Scientist: The target is a putative ribonuclease H-like domain-containing protein from Rosa.

Target sequence: MARHDEYMQANRSAAISFQDRSQPKKHWTPPADGFLKLNADGSFLPSIPYGGTGGVIRDSHGQFIAGFSCRMEFVSSPLHIELLALKNGLELLQAMQITRAVVESDCLLAVQAINLTVGELSSLSALITDLQSLLAATTEVELYFVPRQANVVAHRLASCSYESNINVDWFVNAPKFISDALMYDFHRI

Starting minibinder: SQRERDLREAEAMAEGLALLARLLARVIEAAGDDEDDQEIVEDEREFFRANLDAYRRFAREHL

Predicted structure:
Amino acid sequence: MARHDEYMQANRSAAISFQDRSQPKKHWTPPADGFLKLNADGSFLPSIPYGGTGGVIRDSHGQFIAGFSCRMEFVSSPLHIELLALKNGLELLQAMQITRAVVESDCLLAVQAINLTVGELSSLSALITDLQSLLAATTEVELYFVPRQANVVAHRLASCSYESNINVDWFVNAPKFISDALMYDFHRI
Amino acid sequence: SQRERDLREAEAMAEGLALLARLLARVIEAAGDDEDDQEIVEDEREFFRANLDAYRRFAREHL
Repeated sequence: MARHDEYMQANRSAAISFQDRSQPKKHWTPPADGFLKLNADGSFLPSIPYGGTGGVIRDSHGQFIAGFSCRMEFVSSPLHIELLALKNGLELLQAMQITRAVVESDCLLAVQAINLTVGELSSLSALITDLQSLLAATTEVELYFVPRQANVVAHRLASCSYESNINVDWFVNAPKFISDALMYDFHRI
Repeated sequence: SQRERDLREAEAMAEGLALLARLLARVIEAAGDDEDDQEIVEDEREFFRANLDAYRRFAREHL
């Protein structure tokens, strides 16, 4: 049994995750020049059998490039919708032919599930495998955890999905309801 | 069938919970005593609890 190996790898991976945040920024920061940054979030209400995904892509100057808000049916858990939000965002990056990106989620366990998971699971393993494949297909992409205060725009976009059955993508011009969140993030750069 | 789909979904949710439990244990072990780390730990405990509650609801309604 590989219990010792599992323990050593798990400890190293968790320490790496916390080390990456040892210089924490509690606010959104732009990506390095030449990269775009995707922030994604999922929203789940326990009494409703569906959820919402949202995401925003911004450049190294903090400018809005694209965003999405999607209502997702047949969502059974918060983990499911968080993974779907990341999938929606990565598929948008791919569709826009973006090859250099930073991807951020405010759910540490979801990030670890994608970055650290090995082995076989049922339907969630298939979704995690899809996410790992999307990351691997992009030339330069990394997935990171960020605090919730650095993910507010994505959160608003995910929550917006509950009011409509229509999936919406925005390009170039952001919807007005996230303007203050975008400006708040920009002011803190 | 619908019954088969419900059983597969319940199995997937249970496997997801097992994964989250292992990851949460590692996060708790690695976290420092400072407020920032403990806030993250509490957020992830709440995330695990929400997933457990979703499973319990699914089982009650479909199984």

Colleague: The structures and binding effects here, however plausible, are computed predictions rather than measurements.

Scientist: The binder's E29, in helix 1, has no steady target contact. What is the predicted impact of E29N on binding strength?

Colleague: Predicted strength falls sharply, and the variant has no reliable docked position. Contacts don't explain this, though asparagine favours helices less than glutamate and may unsettle the fold.

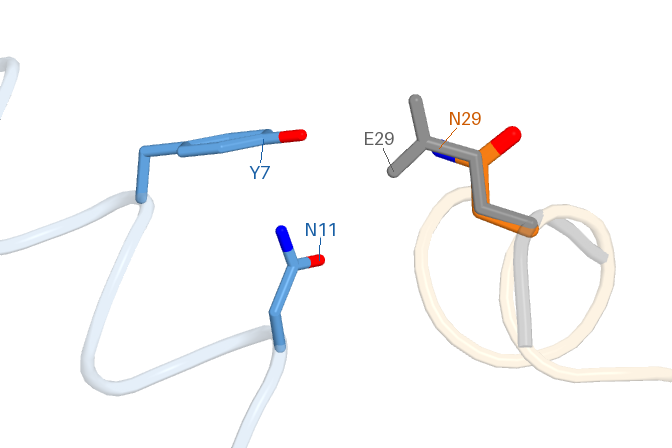
E29N overlaid on the earlier pose near target Y7 and N11, with the old side chain gray, the new one orange and target residues blue. These views use one predicted model apiece and draw its polar contacts as dashes; some don't hold up in repeat predictions, and the text doesn't count them.

Scientist: In helix 2, binder E44 rests against target L108 and L109 and hydrogen-bonds to their backbone. Does E44W make the binder less sticky?

Colleague: Yes, far less sticky in the prediction, with no convincing complex. Tryptophan cannot accept those hydrogen bonds and is probably too bulky here.

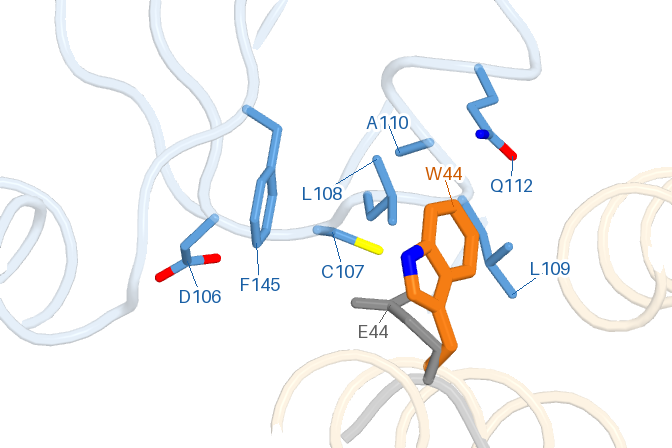
E44W overlaid on the earlier pose beside target L108, L109 and their neighbours.

Scientist: Binder L20, in helix 1, packs against target L79 and L109. Would L20V compromise the hold?

Colleague: Unlikely; the modelled hold tightens, so this variant becomes the parent sequence. Valine touches only L79, and the backbone of binder A12 gains a hydrogen bond to target S123. Yet binder E44 loses its backbone hydrogen bonds, and binder E9 stops packing against target S76, so the contacts don't readily explain the gain.

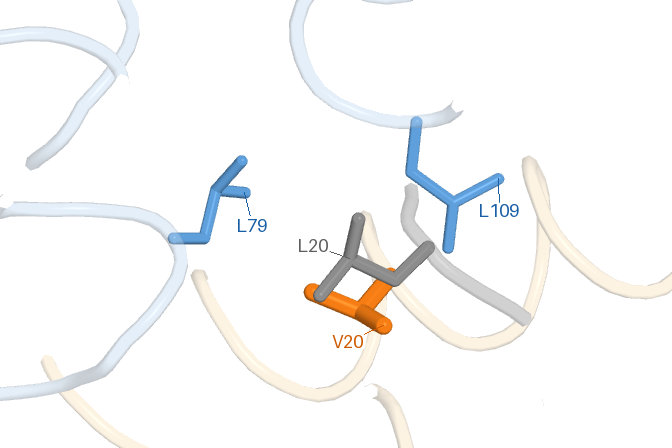
L20V beside target L79 and L109.

Scientist: Binder R56, in helix 2, has no lasting contact with the target. Does R56E make a better or worse binder?

Colleague: A better one, as computed, and it joins V20 in the parent sequence. Glutamate makes no steady contact either. The charge reversal might act at a distance or within the binder, but that is conjecture.

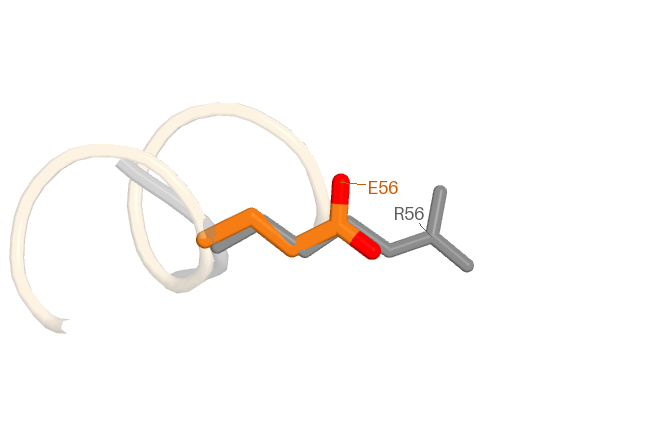
R56E, with no target residue near enough to draw.

Scientist: Binder F47, in helix 2, nestles among target P78, L79, E82, C107 and L109. What is your verdict on F47M?

Colleague: Strongly unfavourable; predicted binding drops and the placement becomes uncertain. Methionine is hydrophobic too, so this pocket probably needs the broad, rigid ring.

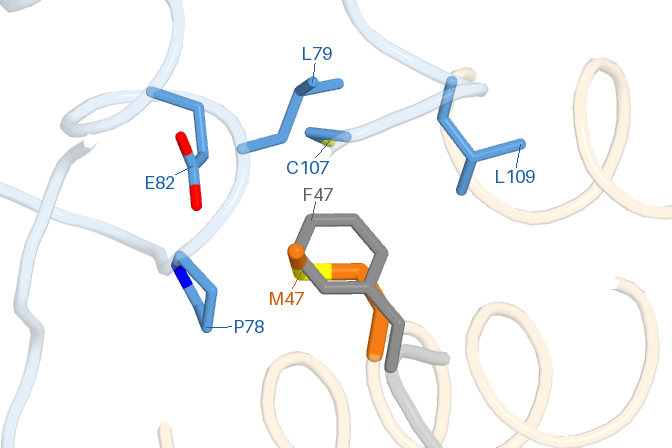
F47M among target P78, L79, E82, C107 and L109.

Scientist: Binder G16, in helix 1, just grazes target S123. Does G16Y, combined with F47M in that pocket, impair binding?

Colleague: Yes, predicted binding is severely impaired, with no dependable pose. F47M does that alone, so we learn only that tyrosine fails to rescue it.

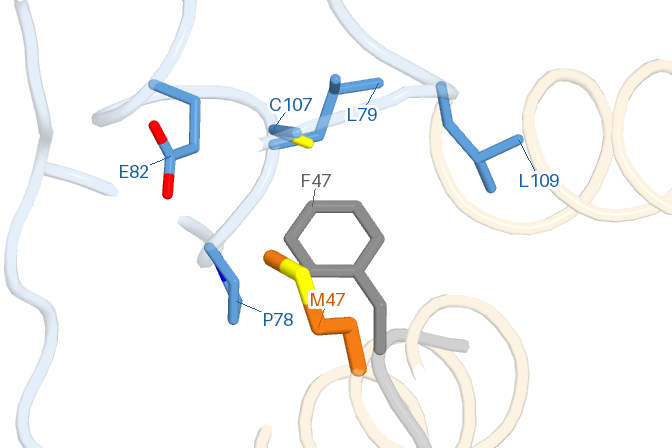
F47M from the double variant, overlaid on the earlier pose among target P78, L79, E82, C107 and L109.

Scientist: Binder M13, in helix 1, lies against target S76. How does M13H affect binding strength?

Colleague: Computed strength decreases. Histidine still touches S76, and binder A30 picks up target F18, but binder D43 loses its salt bridge to target R148. Perhaps the stiffer ring nudges the binder out of place.

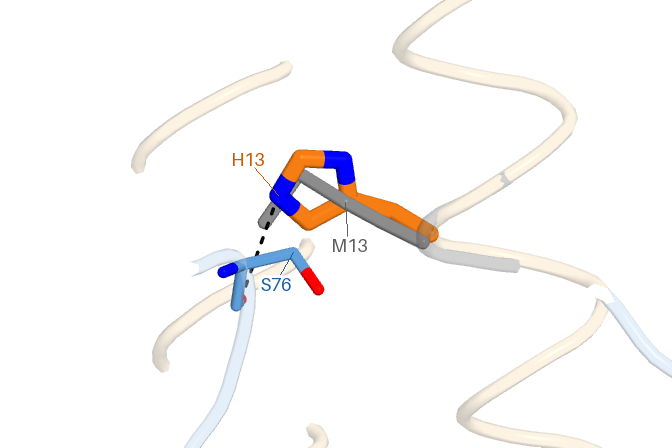
M13H beside target S76.

Scientist: Binder E15, in helix 1, touches target S122 and hydrogen-bonds to the backbone of target S123. Is the E15D variant less sticky?

Colleague: No, it is predicted to be about equally sticky, and the parent sequence stays. The shorter aspartate hardly reaches either serine, suggesting those contacts contribute little.

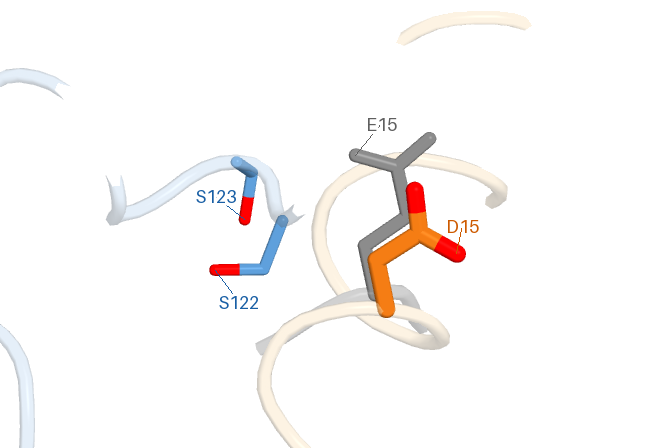
E15D beside target S122 and S123.

Scientist: Binder R26, in helix 1, has no regular partner on the target. Would R26F compromise the hold?

Colleague: Yes, the modelled hold weakens greatly. Phenylalanine reaches target M8 and N11, but binder E15 loses its hydrogen bond to target S123, binder R22 its salt bridge to target E120, and binder A31 its contact with target F18. Accommodating the ring may pull helix 1 out of position.

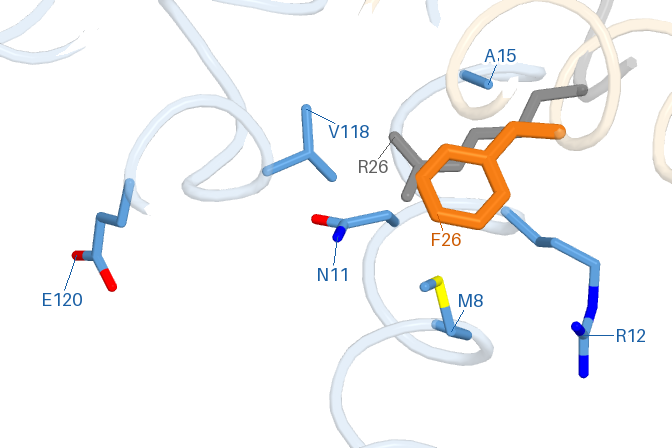
R26F near target M8, N11 and their neighbours.

Scientist: Binder R22, in helix 1, forms that salt bridge with target E120. Is the binder better or worse with R22T?

Colleague: Neither; predicted binding stays comparable, and the substitution isn't kept. Threonine finds no steady partner, and binder E15 again loses its bond to target S123. Both interactions appear dispensable.

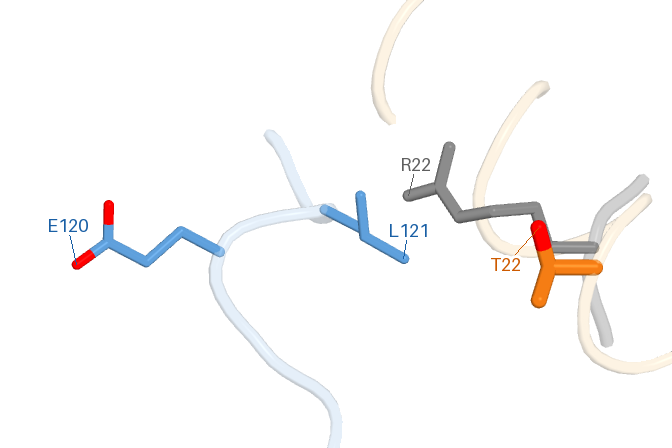
R22T near target E120 and L121.

Scientist: Binder D43, in helix 2, makes a salt bridge with target R148. What verdict does D43K get?

Colleague: Unfavourable; expected binding goes down. Lysine makes no lasting contact and puts a positive charge near arginine, likely turning attraction into repulsion.

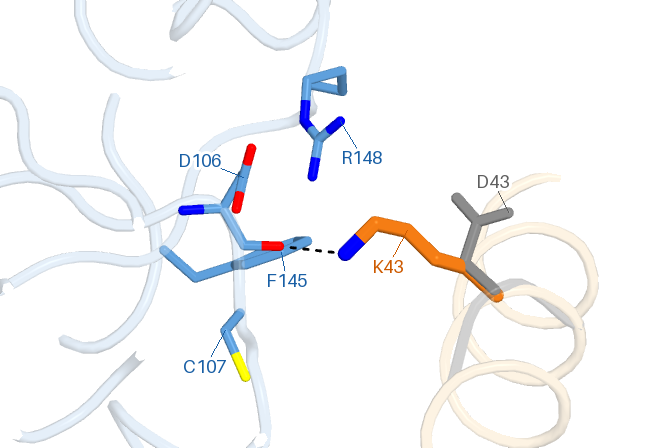
D43K near target R148, D106, C107 and F145.

Scientist: Binder V20 sits against target L79. Does V20W impair binding?

Colleague: Yes, drastically in the prediction, which no longer places the binder with confidence. A site that accepts valine or leucine probably lacks room for tryptophan.

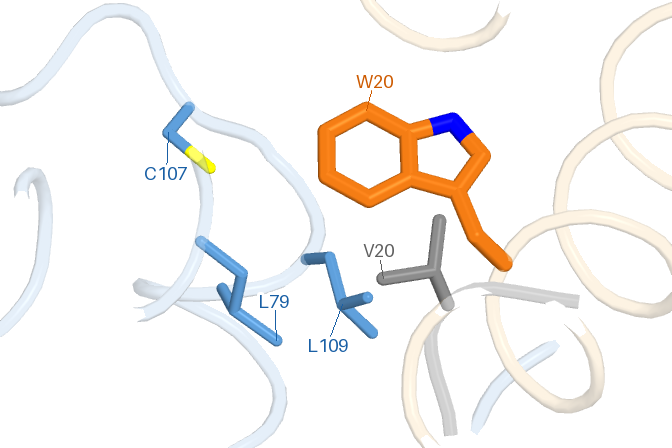
V20W overlaid on the earlier pose near target L79, C107 and L109.

Scientist: Binder A18, in helix 1, has no steady target contact, while V20 touches target L79. What do A18D and V20L together do to binding strength?

Colleague: Predicted strength increases, making this the parent sequence. Aspartate has no steady contact, while leucine reaches both target L79 and L109. Binder E9 packs against and hydrogen-bonds to target S76, and binder E44 regains its bond to the target's L109 backbone. The binder's links from A12 and E15 to target S123, and from R22 to target E120, disappear. Neither substitution can take the credit alone, especially as valine beats leucine in the starting background.

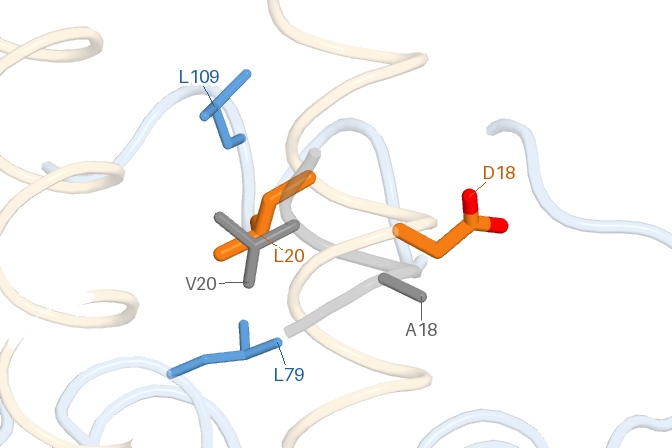
V20L, from the variant also carrying A18D, beside target L79 and L109.

Scientist: Binder A31, in helix 1, touches target F18. Does A31G make the binder less sticky?

Colleague: Yes, much less sticky as modelled. The binder shifts, leaving glycine only brushing target P46. Binder E9 stops packing against target S76, and binder N51 against target L79. Losing the methyl group probably both removes a hydrophobic contact and loosens the helix.

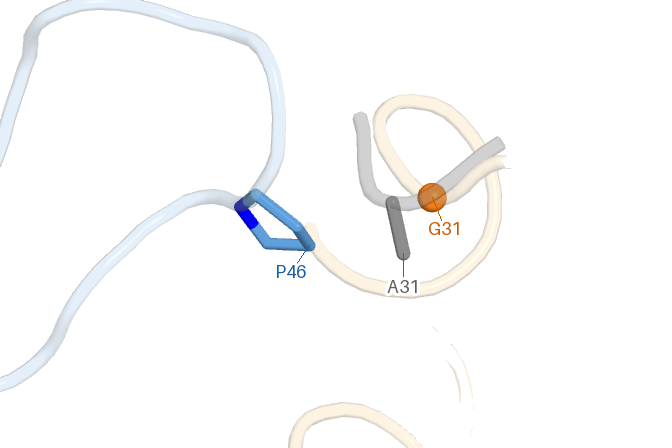
A31G near target P46, with the old binder overlaid on the new pose.

Scientist: Binder L20 again lies against target L79 and L109. Would L20E compromise the hold?

Colleague: Yes, the predicted hold is far weaker, and no trustworthy pose emerges. Burying a charge between two leucines is probably too costly.

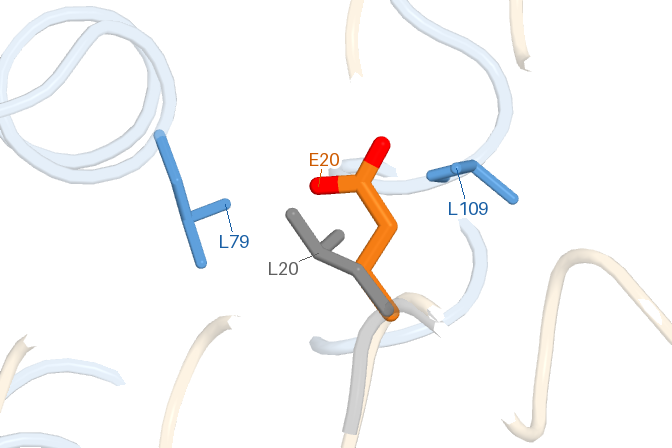
L20E overlaid on the earlier pose beside target L79 and L109.

Scientist: Which design comes out best overall?

Colleague: The one carrying A18D and R56E, with leucine restored at position 20. It has a confidently modelled interface and is predicted to bind far better than the start, although neither new residue steadily touches the target.

Final minibinder: SQRERDLREAEAMAEGLDLLARLLARVIEAAGDDEDDQEIVEDEREFFRANLDAYERFAREHL

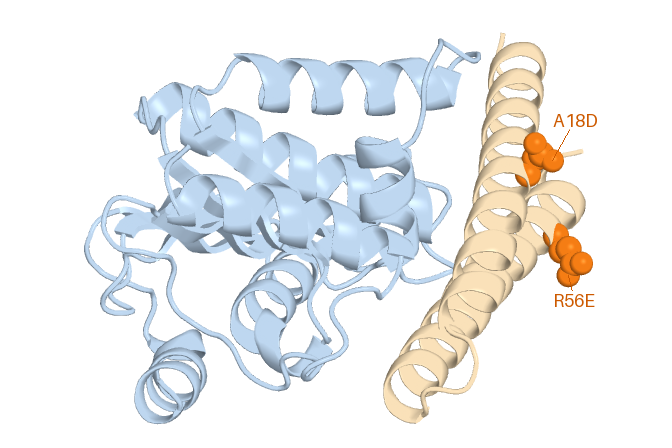
The final complex, with the target pale blue, the binder pale orange and side chains differing from the start as orange spheres.

Scientist: So what does this target want from a binder?

Colleague: The predictions favour covering the hydrophobic patch around target L79 and L109 with phenylalanine at binder position 47 and leucine or valine at 20. They also favour glutamate at 44 beside the target's L108 and L109 backbone, aspartate at 43 facing target R148, alanine at 31 against target F18, and methionine over histidine at 13. The binder's polar contacts from 15 and 22 look optional, while acidic residues at 56 and possibly 18 suit it without direct contact.

They argue against tryptophan at binder positions 20 or 44, a buried acid at 20, methionine at 47, lysine at 43 and glycine at 31. Even positions without steady contacts need care, since phenylalanine at 26 and asparagine at 29 both sharply reduce predicted binding.